Editing a nanobody against the autoproteolytic subunit of DNA polymerase V

The target was the autoproteolytic subunit of translesion error-prone DNA polymerase V from Marinobacter.

Target sequence: IEKTLDLNELCIEHPAATFFVRVQGESMIEAGIFPDDVLVVDRSLRAGHGDIIIASLRSEMTVKQLHLTPPPVRLLPRNPAFAPIVLGEDDVLEVFGVVTNVVRSLRRGGKA

Starting nanobody, numbered sequentially: QVQLVESGGGLVQAGGSLRLSCAASGFDVSGNISYWYRQAPGKEREWVAAIEDGEDSTRYADSVKGRFTISRDNAKNTVYLQMNSLKPEDTAVYYCNVADLERPNHLKLYWGQGTQVTVSA

In silico complex, binder last:
Amino acid sequence: IEKTLDLNELCIEHPAATFFVRVQGESMIEAGIFPDDVLVVDRSLRAGHGDIIIASLRSEMTVKQLHLTPPPVRLLPRNPAFAPIVLGEDDVLEVFGVVTNVVRSLRRGGKA
Amino acid sequence: QVQLVESGGGLVQAGGSLRLSCAASGFDVSGNISYWYRQAPGKEREWVAAIEDGEDSTRYADSVKGRFTISRDNAKNTVYLQMNSLKPEDTAVYYCNVADLERPNHLKLYWGQGTQVTVSA
């Protein structure tokens, strides 16, 4: 370690556009995202193919990997127990932001 | 109002060429991903080609690789499919499809009405 790291400097490029979400499901475990992880989410980034996004589809909030090519356009879970969600002709996906980092506490049973 | 309008289809003999156009209005194809699909009678719609930003961002289905070229003219807001060495198996209605990413909070898919390509033996 050659210098002190600041977590905000490491993870937050656009502070005014960044928010945090605690993970509540298991659909992304093969991407290294586990329940109770904290996701760093940047609202200013344009989502692209392969990005992990926070989004709403058919009034349901989800964390998935955006798959644009090769088609069909779909939201991919990173867990075999979950099915991909294919976007239909009438669907509109509302993207709340791009997940840029995962923060995980490895110490169980702690308070606060 | 968003529209995609395909043109350039027709009847051609095997071995021939056609160039399909997809003119977009109501949004820009620049910065978005554009696709060509086709559907033969009695078959499911299948993907043919895709283009993203940049010239090195093209992809093709195996059945058309080396024969078809997708391109885009941002100034004309138009996506093209150059089809060479056409085979009877390429007979289908060809559809243009664009994934609109310009609104950072929304992703919506737009489809054209299709243009018929018929390749005779």

All structures, and all verdicts on whether an edit helped binding, were computed rather than measured.

The first variant changed G to D at position 31, Y to L at 35 and L to Q at 101. The G31 backbone had hydrogen-bonded to target R46, and L101 lay against target L68. Y35 had hydrogen-bonded to the backbone of L68 and leaned on target P71 and V73. Predicted affinity fell sharply. The complex could not be modelled reliably, and no single edit could be blamed.

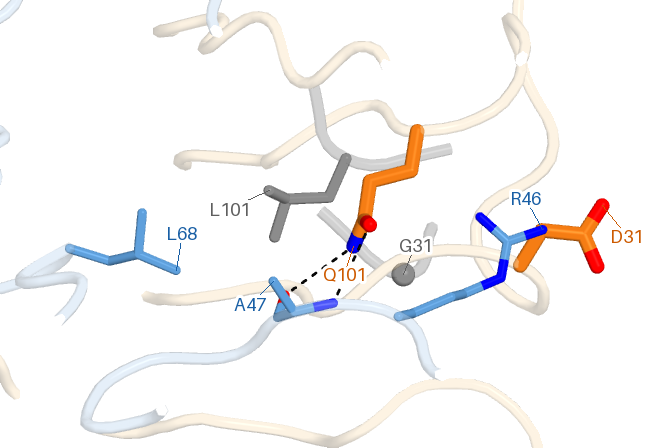
L101Q and G31D near target R46, A47 and L68, with old side chains gray, new ones orange and target residues blue. Dashes in these pictures mark polar contacts in a single prediction; the text goes by what most predictions agree on, which may be fewer bonds.

Next came G to S at position 31, the CDR1 residue whose backbone met target R46. The predicted effect was neutral. Serine kept that bond, binder D53 gained a salt bridge to R46, and Y35 lost touch with target V73. A main-chain contact can probably accommodate a small side chain.

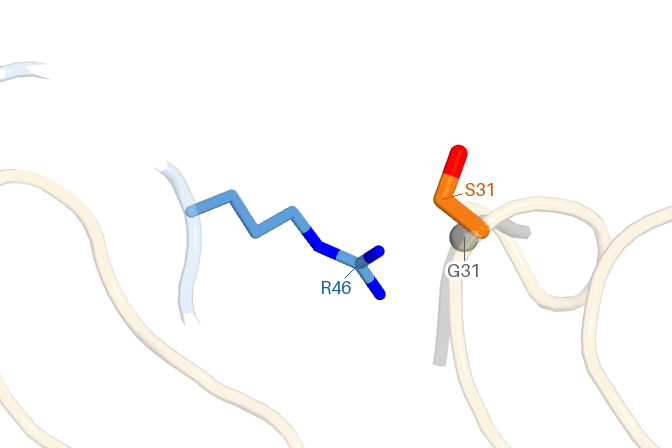
G31S beside target R46.

Y to N at position 35 was paired with L to P at 107. Y35 had contacted target L68, P71 and V73, while L107, in CDR3, rested on target L87 and L93 and shared a backbone hydrogen bond with L93. The variant was predicted to bind far more weakly, with no dependable placement. Proline lacks an amide hydrogen for backbone pairing, though losing the tyrosine may have mattered as much.

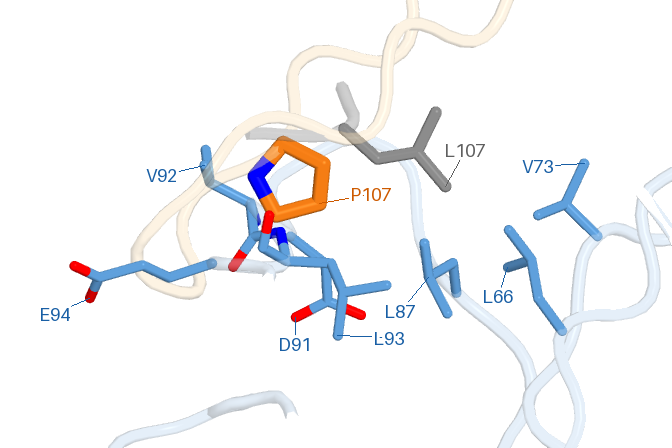
L107P, laid onto the parent's pose, among target L87, V92 and L93.

Another variant combined Y to L at position 35, on the target's L68–P71–V73 patch, with R to N at 59, which had only grazed target T69 and P70. The predicted effect was strongly negative, and the binding mode was uncertain. Leucine lacks tyrosine's ring and hydroxyl, which seems the likelier cause given how little R59 touched.

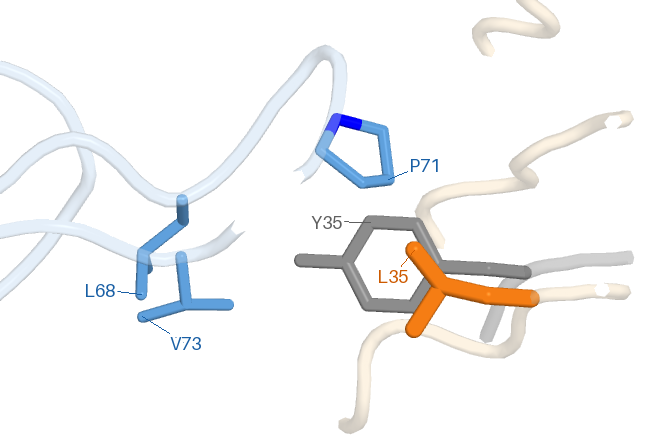
Y35L with target L68, P71 and V73.

L to S at position 107, made alone, replaced the side chain seated on target L87 and L93. Predicted affinity dropped steeply, and no convincing complex emerged. Serine can still make backbone hydrogen bonds, so the loss probably reflected the missing hydrophobic bulk.

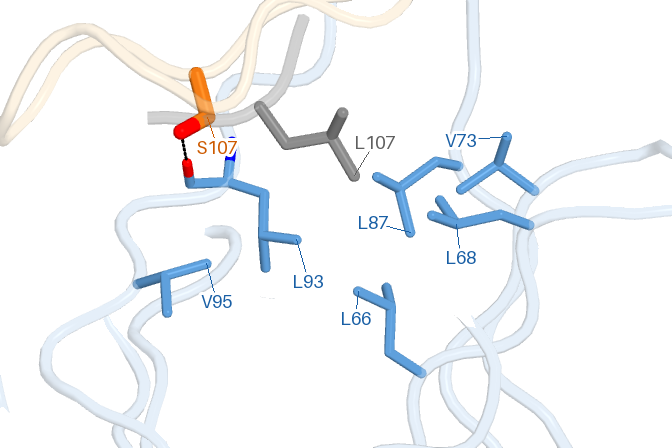
L107S among target L66, V73, L87 and L93.

I to H at position 33 altered a CDR1 residue that lay against target L68. This variant was predicted to bind more tightly and became the parent. H33 reached both L68 and T69, binder R59 hydrogen-bonded to T69, and binder D53 formed a salt bridge with target R46. A flat, partly polar ring may suit the junction of a leucine and a threonine.

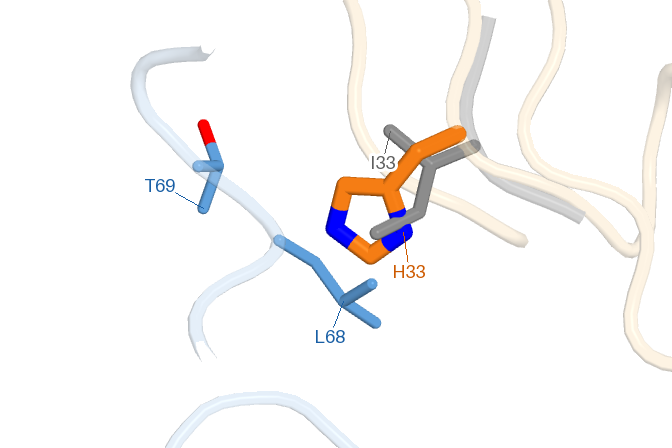
I33H against target L68 and T69.

Y to L at position 35 was then combined with D to G at 53 in CDR2. Y35 had bonded to the target's L68 backbone, and D53 had paired with target R46. Predicted affinity fell a long way, leaving no trustworthy model. Either loss could have contributed, although every variant lacking Y35 had behaved this way.

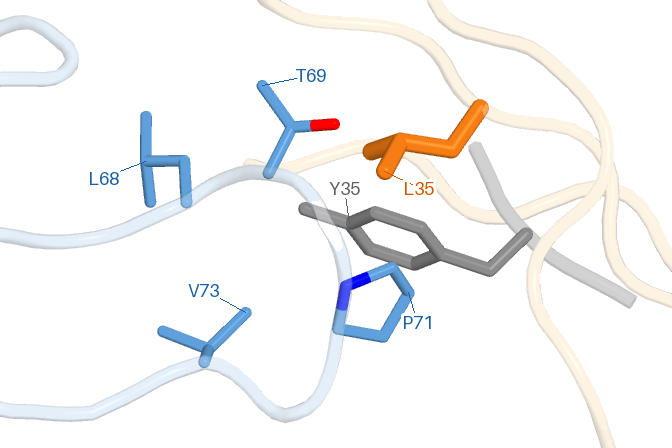
Y35L near target L68, T69, P71 and V73.

The next edits were E to G at position 55 and K to R at 108. E55 had no lasting target contact, whereas K108 touched target V92 and hydrogen-bonded to the backbone of E89. Predicted affinity rose, and both edits were carried forward. R108 kept only the V92 contact, while binder L101 gained a backbone bond to target R46 and a contact with A47. A small shift in seating may have helped, but neither edit could be credited separately.

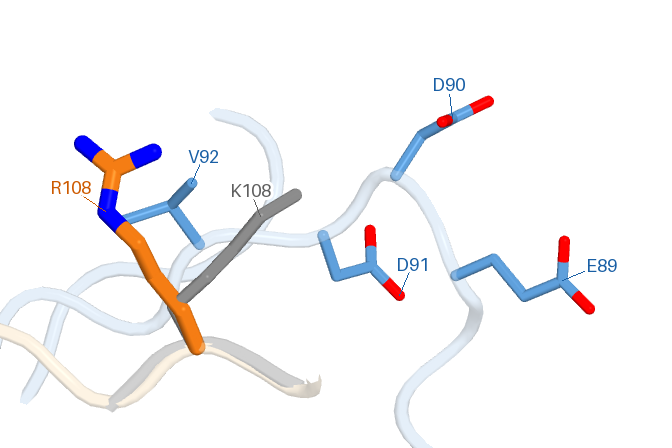
K108R beside target E89, D90, D91 and V92.

G to R at position 31, H to R at 106 and L to M at 107 came together. G31 had bonded to target R46, H106 had covered V92 and E94, and L107 had sat on L87 and L93. The variant was predicted to bind more weakly. R31 kept the backbone bond but put a positive charge near R46, and R106 touched only V92. M107 stayed with L93 but traded L87 for L66 and L68. The R59 bond to target T69 and the L101 contact with target A47 also disappeared. Charge repulsion and altered hydrophobic fit were both plausible causes.

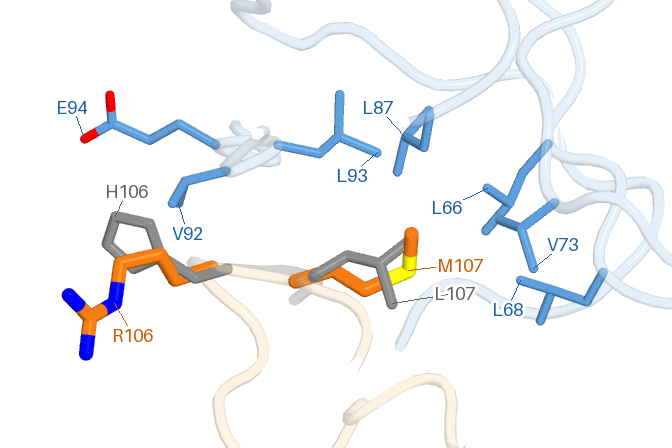
L107M and H106R near target L66, L68, L87 and V92 to E94.

D to T at position 28 and E to N at 102 accompanied H to R at 106. Neither acidic residue had a persistent target contact, and H106 lay over target V92 and E94. The predicted effect was positive, making this the new parent. T28 and N102 remained out of steady contact, R106 touched only V92, and binder L101 no longer pressed against target R46. The contacts did not explain the gain, though a more positive binder might suit the acidic stretch from target E89 to E94.

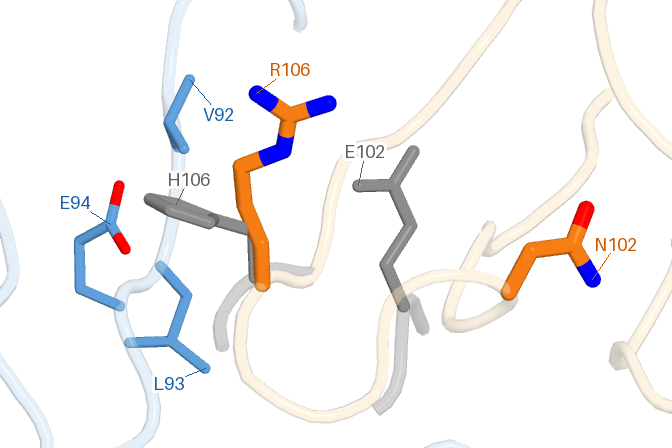
H106R and E102N, with target V92, L93 and E94.

L to M at position 107, the residue nestled against target L87 and L93, was then tested by itself. Predicted affinity fell heavily. Yet methionine retained those contacts and the backbone bond, and even reached target L66. Perhaps the site favors leucine's branched shape over a longer, more flexible chain.

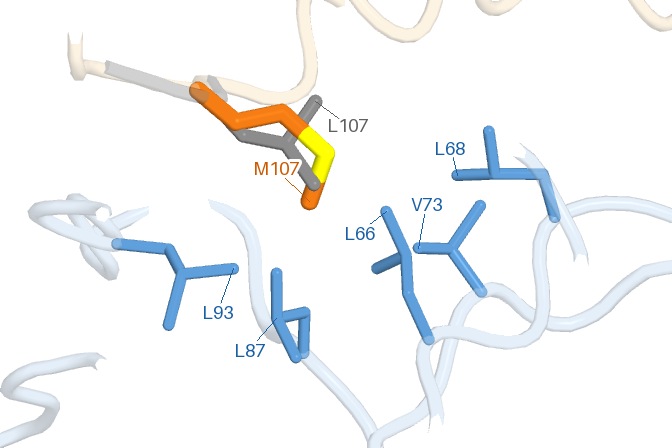
L107M among target L66, L68, V73, L87 and L93.

P to R at position 104 replaced a CDR3 proline that leaned on target R46. Predicted affinity was essentially unchanged, so the parent stayed. R104 made no steady contact, suggesting that the proline's contact contributed little.

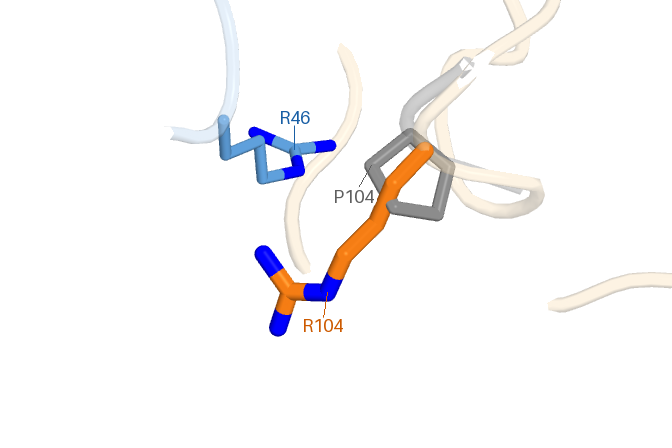
P104R near target R46.

N to E at position 32 changed a CDR1 residue that hydrogen-bonded to target R46. The predicted effect was negative, even though E32 formed a salt bridge with R46. With binder D53 already paired to that arginine, another acid may not have repaid the cost of shedding its water.

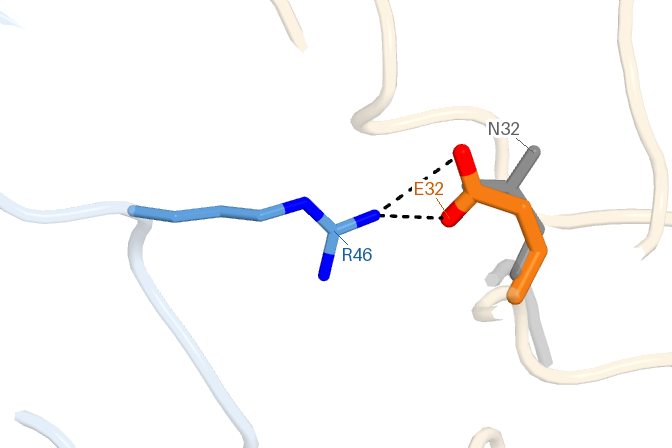
N32E beside target R46.

N to G at position 105 was joined by L to M at 107. Both old residues had paired with the target's backbone, at V95 and L93 respectively, and L107 also touched L87. This variant was predicted to bind much more weakly. Both backbone bonds survived and M107 again reached target L66, while binder N102 gained a bond to target R46 and L101 lost one. Methionine alone had caused a large drop, so the glycine's effect remained unclear.

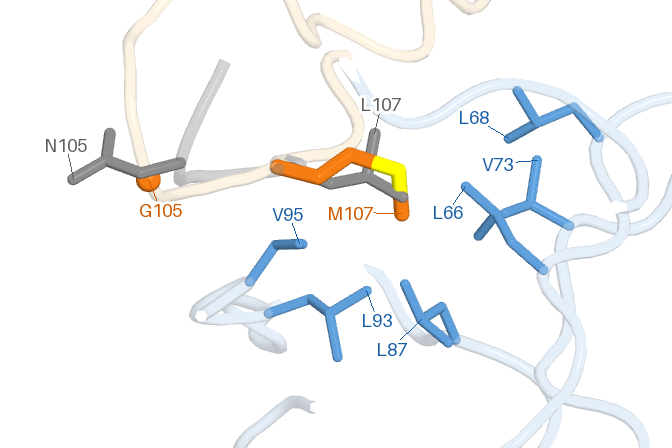
L107M and N105G with target L66, L87, L93 and V95.

A further variant changed N to D at position 32, P to D at 104 and L to K at 107. N32 and P104 had contacted target R46, and L107 had occupied the patch at L87 and L93. Predicted affinity plunged, and the nanobody could not be placed with confidence. A charge among the target's leucines was the likeliest problem, though it was not isolated.

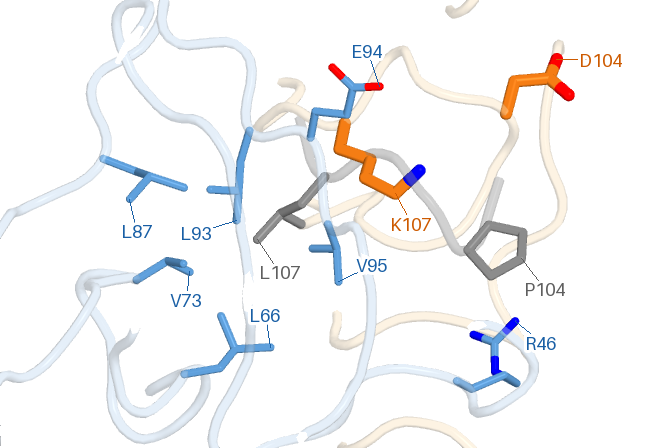
L107K and P104D near target R46, L87, L93 and V95.

N to W at position 32 and A to Y at 50 came with R to H at 106. N32 had bonded to target R46, A50 had just brushed T69 and P71, and R106 had touched V92. The predicted effect was severely negative, with no reliable complex. Histidine at 106 had been tolerated earlier, so crowding by one or both new aromatic residues seemed more likely.

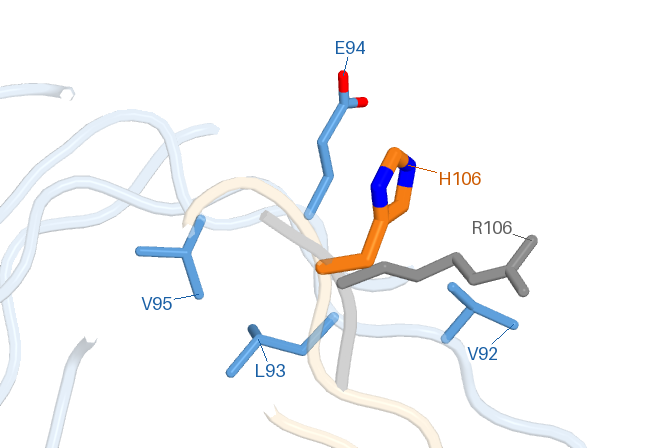
R106H beside target V92, L93, E94 and V95.

The best design carried D to T at position 28, I to H at 33, E to G at 55, E to N at 102, H to R at 106 and K to R at 108. It was predicted to bind far more tightly than the start, through a confidently modelled interface.

Final sequence: QVQLVESGGGLVQAGGSLRLSCAASGFTVSGNHSYWYRQAPGKEREWVAAIEDGGDSTRYADSVKGRFTISRDNAKNTVYLQMNSLKPEDTAVYYCNVADLNRPNRLRLYWGQGTQVTVSA

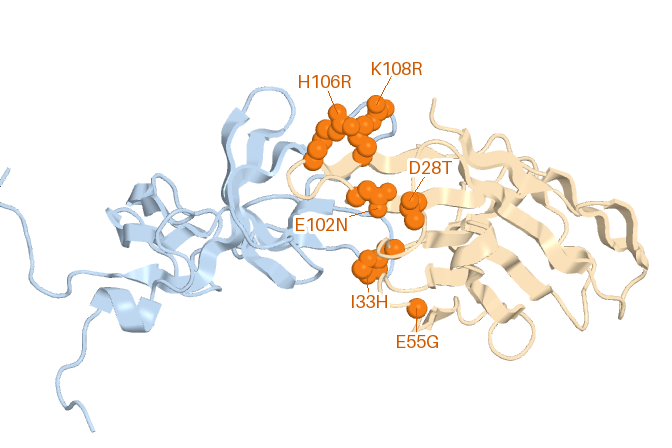
The final complex, with the target pale blue, the binder pale orange and side chains that differ from the start as orange spheres.

The predictions favor a CDR3 that pairs its backbone with target L93 and V95 through positions 107 and 105, and lays leucines at 107 and 109 on the patch formed by target V73, L87 and L93. Position 107 appears to need leucine specifically, since serine and even methionine were costly alone. Around target L68 to P71, the models favor histidine at 33 and tyrosine at 35, supported by Y37, W47 and R59, although Y35 was never changed alone. Target R46 appears best served by a small residue at 31, a neutral asparagine at 32 and the acid at 53. Arginines at 106 and 108 and fewer peripheral acids accompanied predicted gains, but only in combination. The predictions argue against losing Y35, against an acid at 32 and, more tentatively, against positive charge at 31 or bulky rings at 32 and 50.